# Designing a nanobody against a UDP-glucose/GDP-mannose dehydrogenase family protein

The target is a UDP-glucose/GDP-mannose dehydrogenase family protein from Chloroflexota, possibly a single domain of it. Its site spans helices, strands and loops, and mixes charged and nonpolar side chains.

Target sequence: MEINNIRRGMAVEQAKSLLGSEDLSGKVIGLLGLSFKPNTDDMRDAPSVTIANLLIKSGASVRAYDPIAMDEAANLLPDVKMVKSPYIMAEGCDLLMVITEWNEFRQLDLTRIKEAMNKPVLYDGRNIYDPDKMAEIGFNYRGVGRGYNGR

Starting nanobody: QVQLVESGGGSVQAGGSLRLSCVASGDTSRISAMGWFRQAPGKEREGVAALMRRAGITYYADSVKGRFTVSLDNAKNTVYLQMNSLKPEDTALYYCAAARVPSDDWYDPSEYDYWGQGTQVTVSA

Co-folded model of the target and the binder:
């Protein structure tokens, strides 16, 4: 079962949908998380590699923050700018995408993130945030797995 | 393209103050950070202060903390460097810089895309 390949393609389709264009030229996208799973720098089979490369192929400028895996990921993703603070990484982003469900991300000051972004748009590939709370803060928020039902 | 023009440099005695200005013009919509660098004769260009445009976070070299303040006037596309309690070792050519992509390494000149021509600050004993 290659659910990960389907989810990687779906994440890129969701990014294009949220940004309103198949061509992502001029868009700035930030990735929250790079490793395969939290608490490791393991990049084997990590969806971030495929997702980032597809976004770049579509014209986007891509940045990333991961608490542990950025040095390992940089070897695989030379065209992705690694930024050591999610608050700095978010500056001017058109979209943030949660790729890895690090517990640290649940504790981010999302109001600060929103204020730094060009537009407060977030795709949550791991469903770590409450959609109602994200809407209350003011995000255009979309989780994974809403599929045919439109959520 | 972005153009950066510094002004406000000059000569002062130690303990004095100066305020540098840097006006940004052109396509500034994607500028994420602005900063000040300086270069004394025979030395490498070094970061002095920087500011994140939207988030408002500021950074300072240890040698200037408490004496220098960086600020931004978005309406005028102008970044300022207020320099108080100036010392002879602050003597340098001061450059304004701007970056499209933000970086943790605010002090690294290679992280900045646009540069002014510089304004001279001379502090006499």
């Amino acid at each position: 079962m290659e659910i990960n390949n389907i989810r990687r393609g779906m994440a890129v389709e969701q990014a294009k949908s949220l940004l309103g264009s198949e061509d992502l030229s001029g868009k700035v996208i930030g990735l929250l998380g790079l490793s395969f799973k939290p608490n490791t720098d393991d990049m084997r089979d990590a969806p971030s590699v495929t997702i980032a490369n597809l976004l770049i192929k579509s014209g986007a400028s891509v940045r990333a923050y991961d608490p542990i895996a950025m040095d390992e990921a940089a070897n695989l993703l030379p065209d992705v700018k690694m930024v050591k603070s999610p608050y700095i990484m978010a500056e001017g982003c058109d979209l943030l995408m949660v790729i890895t469900e690090w517990n640290e991300f649940r504790q981010l000051d999302l109001t600060r993130i929103k204020e730094a972004m060009n537009k407060p748009v977030l795709y949550d590939g791991r469903n770590i945030y409450d959609p109602d709370k994200m809407a209350e803060i003011g995000f255009n928020y979309r989780g994974v797995g809403r599929g045919y039902n439109g959520r | 393209q972005v153009q950066l023009v510094e002004s406000g440099g000059g000569s002062v005695q130690a303990g004095g103050s100066l305020r540098l200005s840097c006006v940004a013009s052109g396509d500034t919509s994607r500028i994420s950070a602005m900063g000040w660098f300086r270069q004394a004769p025979g030395k490498e260009r070094e970061g002095v202060a920087a500011l994140m445009r939207r988030a408002g976070i500021t950074y300072y070299a240890d040698s200037v903390k408490g004496r220098f303040t960086v600020s931004l006037d978005n309406a005028k596309n102008t970044v300022y460097l207020q320099m108080n309690s100036l010392k002879p070792e602050d003597t340098a050519l001061y450059y304004c810089a701007a970056a499209r992509v933000p970086s943790d390494d605010w002090y690294d000149p290679s992280e900045y895309d646009y540069w002014g021509q510089g304004t001279q600050v001379t502090v006499s004993a």

Numbering is sequential along each chain and follows no antibody scheme. All structures and binding effects here come from computation rather than measurement.

At the start, binder Arg30 in CDR1 forms a salt bridge with target Asp94. CDR2 lies against target Glu91, Ala116 and Asn118, while CDR3 meets target Arg63 and parts of the stretch from Lys81 to Glu91. Each candidate mutates the running best nanobody.

## 1. Arg54Asn/Ala55Leu/Tyr107Asp

Q: How does Arg54Asn/Ala55Leu/Tyr107Asp compare with the start?

A: It ranks higher and becomes the running best. In CDR2, Asn54 gives up arginine's contact with target Asn118, but adds hydrogen bonds to target Glu91 and the Ala116 backbone. Leu55 reaches further than alanine, adding target Tyr87 and Arg112 and probably burying more nonpolar surface. CDR3 position 107 has no lasting contact before or after. The mutations arrive together, so none takes sole credit.

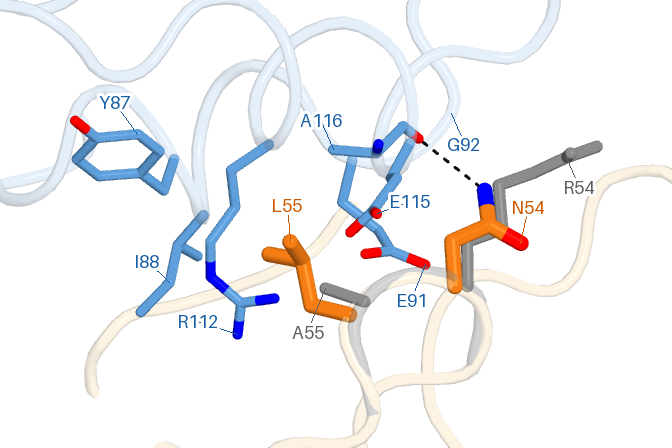
Arg54Asn/Ala55Leu near target Tyr87, Glu91, Arg112 and Ala116, with old side chains gray, new ones orange and target residues blue. Each close-up shows one of several predicted models, with close polar atoms joined by dashes; some don't hold up in repeat predictions, and the text doesn't count them.

## 2. Ser32Tyr/Ser103Gly/Asp104Lys

Q: What does Ser32Tyr/Ser103Gly/Asp104Lys do?

A: Predicted affinity is far lower, and the candidate is dropped. It cannot be placed reliably, so its new contacts are unknown. Both serines only graze the target in the running best, whereas Asp104 in CDR3 hydrogen-bonds to the backbone of target Lys84. Putting a positive charge beside that lysine may be costly, though the other mutations could contribute.

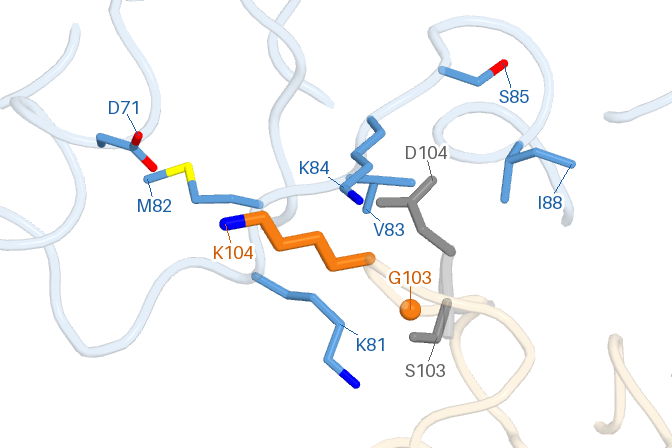
Ser103Gly/Asp104Lys near target Lys81, Val83, Lys84 and Ile88.

## 3. Arg53Ile/Leu55Met/Asp104Val

Q: How does Arg53Ile/Leu55Met/Asp104Val fare?

A: It ranks far below the running best, with no dependable binding geometry. Binder Arg53 only brushes target Glu91 beforehand, but Leu55 and Asp104 are well engaged. Valine cannot supply aspartate's side-chain hydrogen bond, and methionine may fit differently from leucine. These effects cannot be separated.

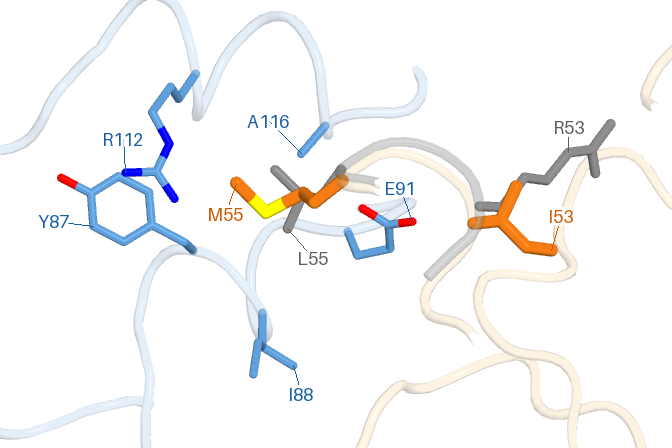
Arg53Ile/Leu55Met near target Tyr87, Glu91, Arg112 and Ala116.

## 4. Arg53Tyr/Tyr59Met/Arg100Tyr

Q: What follows from Arg53Tyr/Tyr59Met/Arg100Tyr?

A: The combination is computed to be strongly unfavorable and is not kept. The original residues make only glancing contact with target Glu91, Ile88 and Arg63, respectively, and the new complex is uncertain. The contacts do not explain so large a loss.

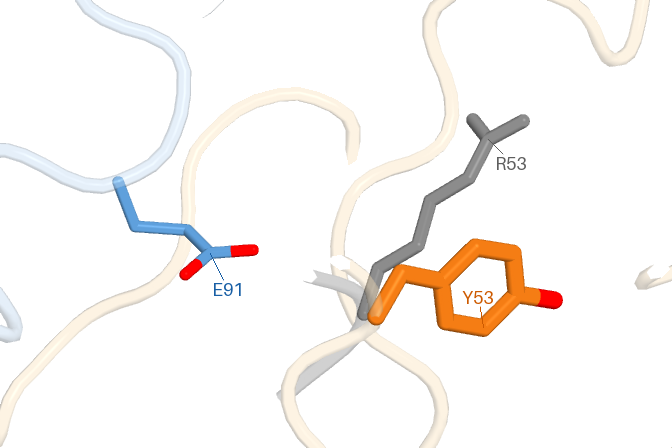
Arg53Tyr beside target Glu91.

## 5. Met52Tyr

Q: What is the effect of Met52Tyr in CDR2?

A: Predicted affinity is higher, and the mutation is carried forward. Methionine rests against target Glu91, whereas tyrosine lies on Ile88, a nonpolar partner suited to its ring. Binder Ser32 and Leu55 gain packing on target Glu91, and Leu55 also on Ile88, although binder Pro102 loses its packing on target Arg63. The ring may help seat the neighboring residues.

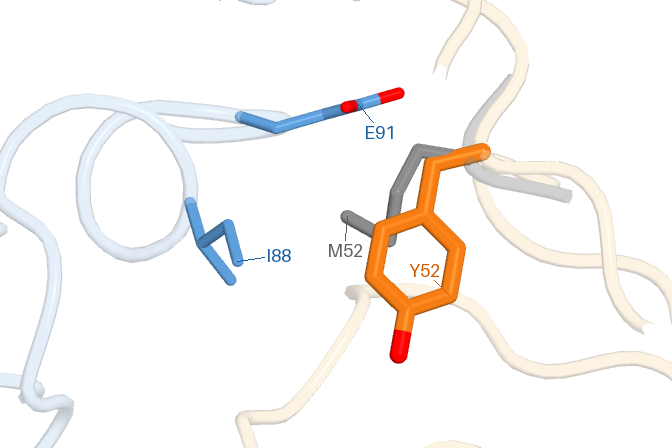
Met52Tyr beside target Ile88 and Glu91.

## 6. Tyr52Leu

Q: How does Tyr52Leu compare with the running best?

A: It ranks lower, so Tyr52 stays. Leucine still touches target Ile88, but the packing just gained by binder Ser32 and Leu55 disappears. Nonpolar contact alone seems insufficient, which suggests that tyrosine's size or shape matters.

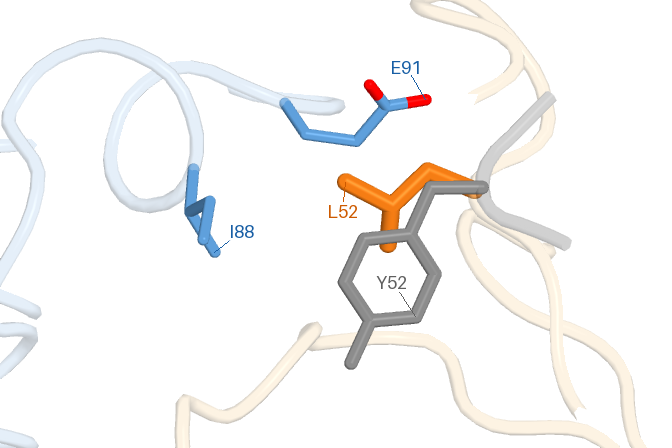
Tyr52Leu beside target Ile88 and Glu91.

## 7. Tyr59Val/Val101Thr/Asp104Met

Q: What happens with Tyr59Val/Val101Thr/Asp104Met?

A: This candidate ranks far lower and is set aside, with no trustworthy pose. Binder Tyr59 is peripheral, but Val101 sits against target Val28, Arg63 and Gly92, where threonine would add polarity. Methionine removes the hydrogen-bonding carboxylate of binder Asp104. Losing that aspartate is a recurring suspect, though it is not isolated here.

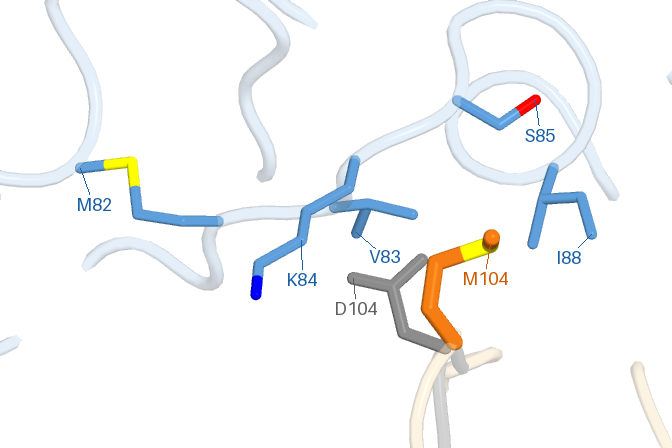
Asp104Met near target Val83, Lys84 and Ser85.

## 8. Ser32Tyr

Q: What does Ser32Tyr do on its own?

A: It is computed to be favorable and joins the running best. Serine at this CDR1 position meets only target Glu91, while tyrosine also covers Gly92 and Asn118 and hydrogen-bonds to the latter. Binder Arg30 and Asn54 gain hydrogen bonds to the target backbone at Gly92 and Glu115, respectively, though binder Val101 leaves Gly92. Candidate 2 contains the same mutation, showing how a combination can hide a useful change.

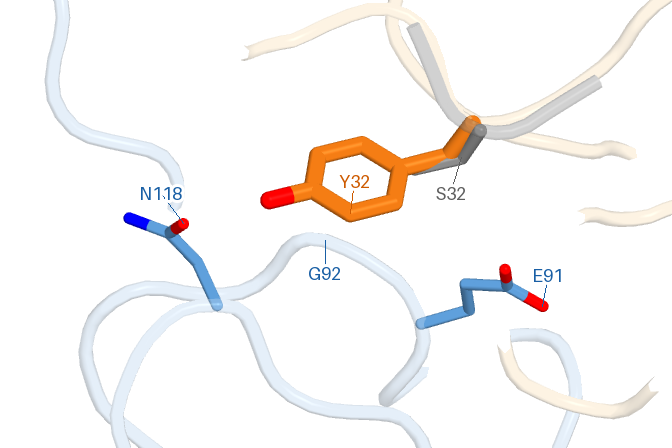
Ser32Tyr beside target Glu91, Gly92 and Asn118.

## 9. Leu55Ala

Q: How does Leu55Ala fare?

A: Predicted affinity is much lower, so Leu55 remains. Alanine keeps the backbone hydrogen bond to target Glu91 but loses leucine's packing against Tyr87, Ile88, Glu91, Arg112 and Ala116. Binder Asn54, Val101 and Pro102 also lose contacts. A methyl group appears too small to fill this space between helices.

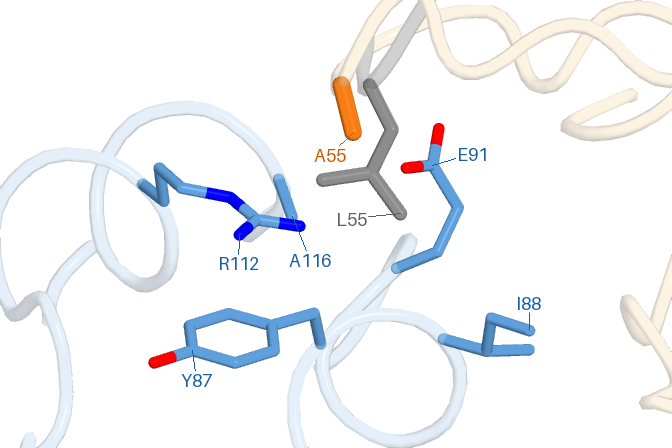
Leu55Ala among target Tyr87, Ile88, Glu91, Arg112 and Ala116.

## 10. Leu55Asp

Q: What is the effect of Leu55Asp?

A: The mutation is computed to be highly unfavorable and is discarded. No reliable complex emerges. Aspartate is close to leucine in size, but would probably bury a charge in a largely nonpolar patch, next to the negative target Glu91.

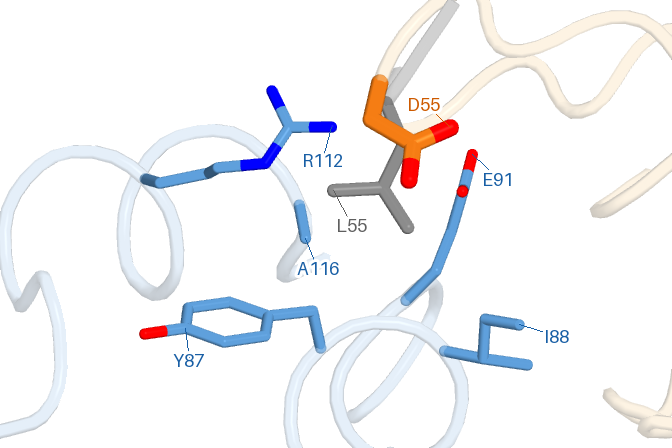
Leu55Asp laid onto the earlier design's pose, near target Tyr87, Ile88, Glu91 and Arg112.

## 11. Tyr32Leu

Q: What follows from Tyr32Leu?

A: It ranks far lower, and Tyr32 is retained. Leucine touches target Glu91 but misses Gly92 and Asn118. Nearby hydrogen bonds rearrange, with some gained and others lost, including the one from the binder's Arg53 backbone to target Glu91. Tyrosine's reach and hydroxyl likely both contribute.

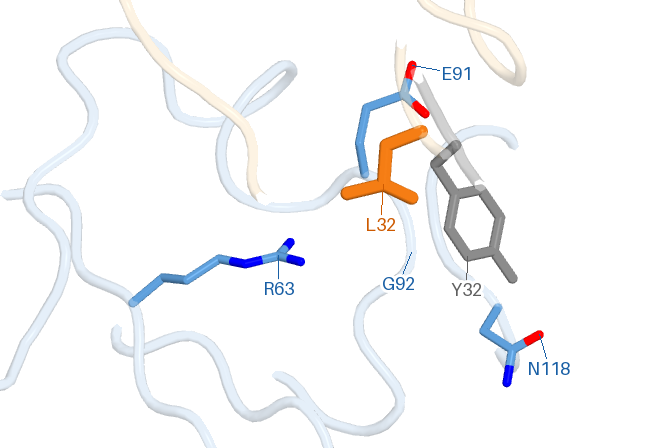
Tyr32Leu near target Arg63, Glu91, Gly92 and Asn118.

## 12. Asp104Asn

Q: What does Asp104Asn do?

A: Predicted affinity is far lower, leaving the running best unchanged. Asparagine preserves the contacts with target Val83 and Lys84 and even adds a hydrogen bond to the Met82 backbone, so local contacts do not explain the drop. The missing negative charge near target Lys84 may matter. So may shifts elsewhere, such as binder Tyr32 letting go of target Asn118.

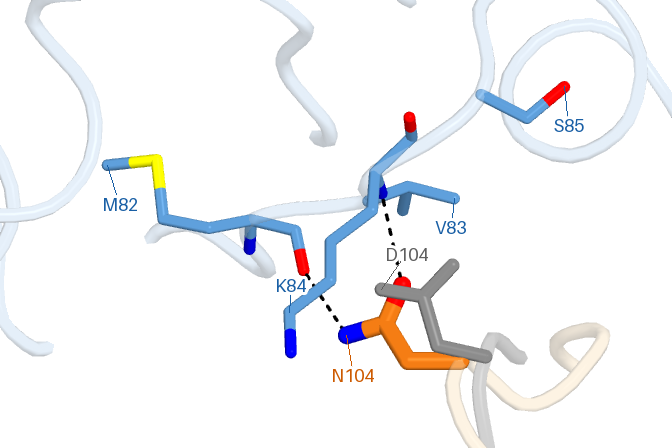
Asp104Asn beside target Met82, Val83, Lys84 and Ser85.

## 13. Asp104Tyr

Q: How does Asp104Tyr compare with the running best?

A: It ranks far lower, so Asp104 stays. The binder has no dependable placement. A bulky, neutral ring presumably cannot reproduce the fit of a small carboxylate against the backbone of target Lys84.

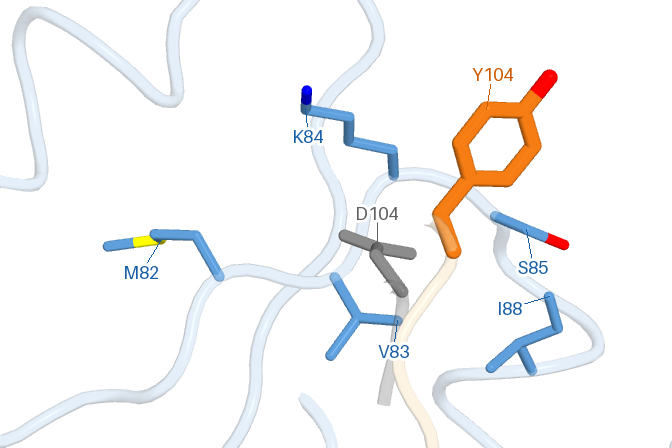
Asp104Tyr near target Val83, Lys84, Ser85 and Ile88.

## 14. Pro102Gln

Q: What happens with Pro102Gln in CDR3?

A: It is computed to be very unfavorable and is not adopted. Proline nestles against target Ile88 and Glu91, and its backbone hydrogen-bonds to target Arg63. The new pose is uncertain, but a longer, polar, flexible residue may disturb both this fit and the loop's shape.

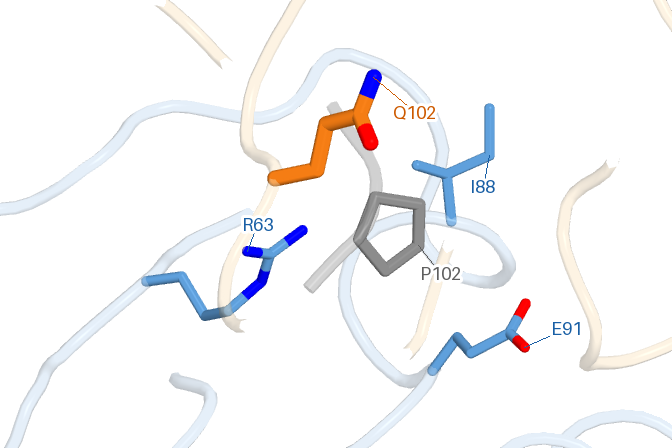
Pro102Gln laid onto the earlier design's pose, near target Arg63, Ile88 and Glu91.

## 15. Glu111Asp

Q: What is the effect of Glu111Asp in CDR3?

A: Predicted affinity is essentially unchanged, and the running best keeps Glu111. Either acid forms the salt bridge with target Lys81, whose flexible side chain probably accommodates the shorter partner. Binder Arg30 loses its hydrogen bond to target Gly92 at little apparent cost.

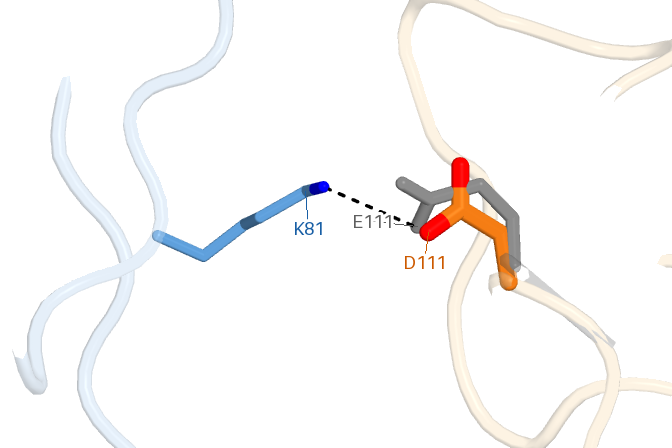
Glu111Asp beside target Lys81.

## 16. Pro102Ala

Q: How does Pro102Ala fare?

A: This candidate ranks lower, so Pro102 stays. Alanine retains the backbone hydrogen bond to target Arg63 and the contact with Glu91, but loses Ile88. Binder Tyr32, Arg53 and Asn54 also shed contacts. The penalty is milder than with glutamine, suggesting that a small residue fits but lacks the packing and rigidity of proline's ring.

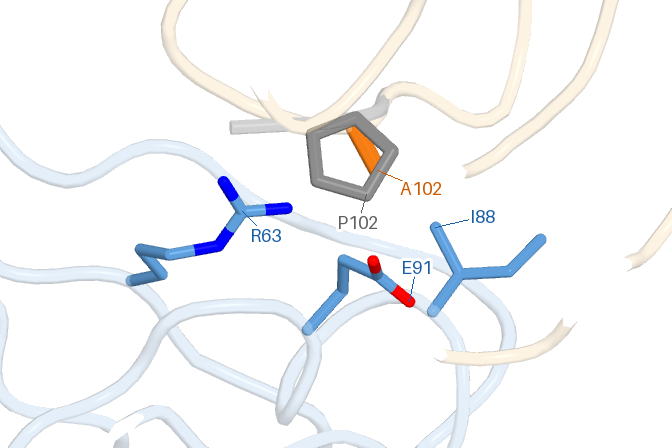
Pro102Ala near target Arg63, Ile88 and Glu91.

## The overall best design

Candidate 8 is the overall best and ranks far higher than the start, with a confidently predicted interface. It carries Ser32Tyr/Met52Tyr/Arg54Asn/Ala55Leu/Tyr107Asp.

Final sequence: QVQLVESGGGSVQAGGSLRLSCVASGDTSRIYAMGWFRQAPGKEREGVAALYRNLGITYYADSVKGRFTVSLDNAKNTVYLQMNSLKPEDTALYYCAAARVPSDDWDDPSEYDYWGQGTQVTVSA

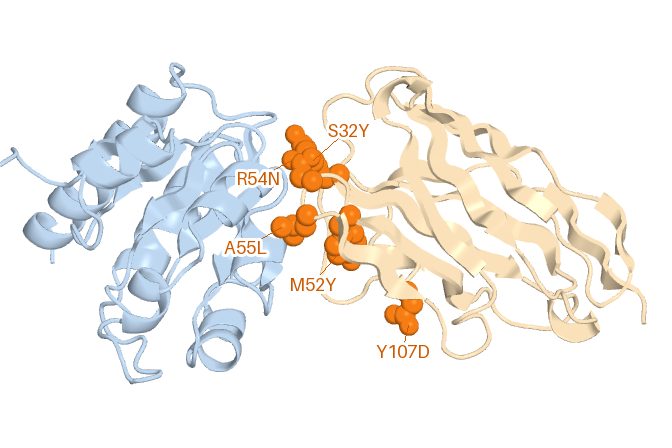
The whole final complex, with the target pale blue, the binder pale orange and side chains that differ from the start as orange spheres.

## What this target wants from a binder

The predictions favor a binder that surrounds target Ile88 and Glu91 with well-fitted side chains. That means leucine at binder position 55 to fill the space between helices, tyrosine at 52 against target Ile88, and tyrosine at 32 to reach target Asn118. Binder Asn54 adds hydrogen bonds, but neither it nor Asp107 is tested alone.

In CDR3, the predictions favor compact, rigid proline at 102 and aspartate at 104, where even asparagine is a poor substitute. Either acid at 111 can pair with target Lys81. They argue against swapping either tyrosine for leucine, shrinking Leu55 or making it acidic, putting a long polar side chain at 102, and giving up the carboxylate at 104.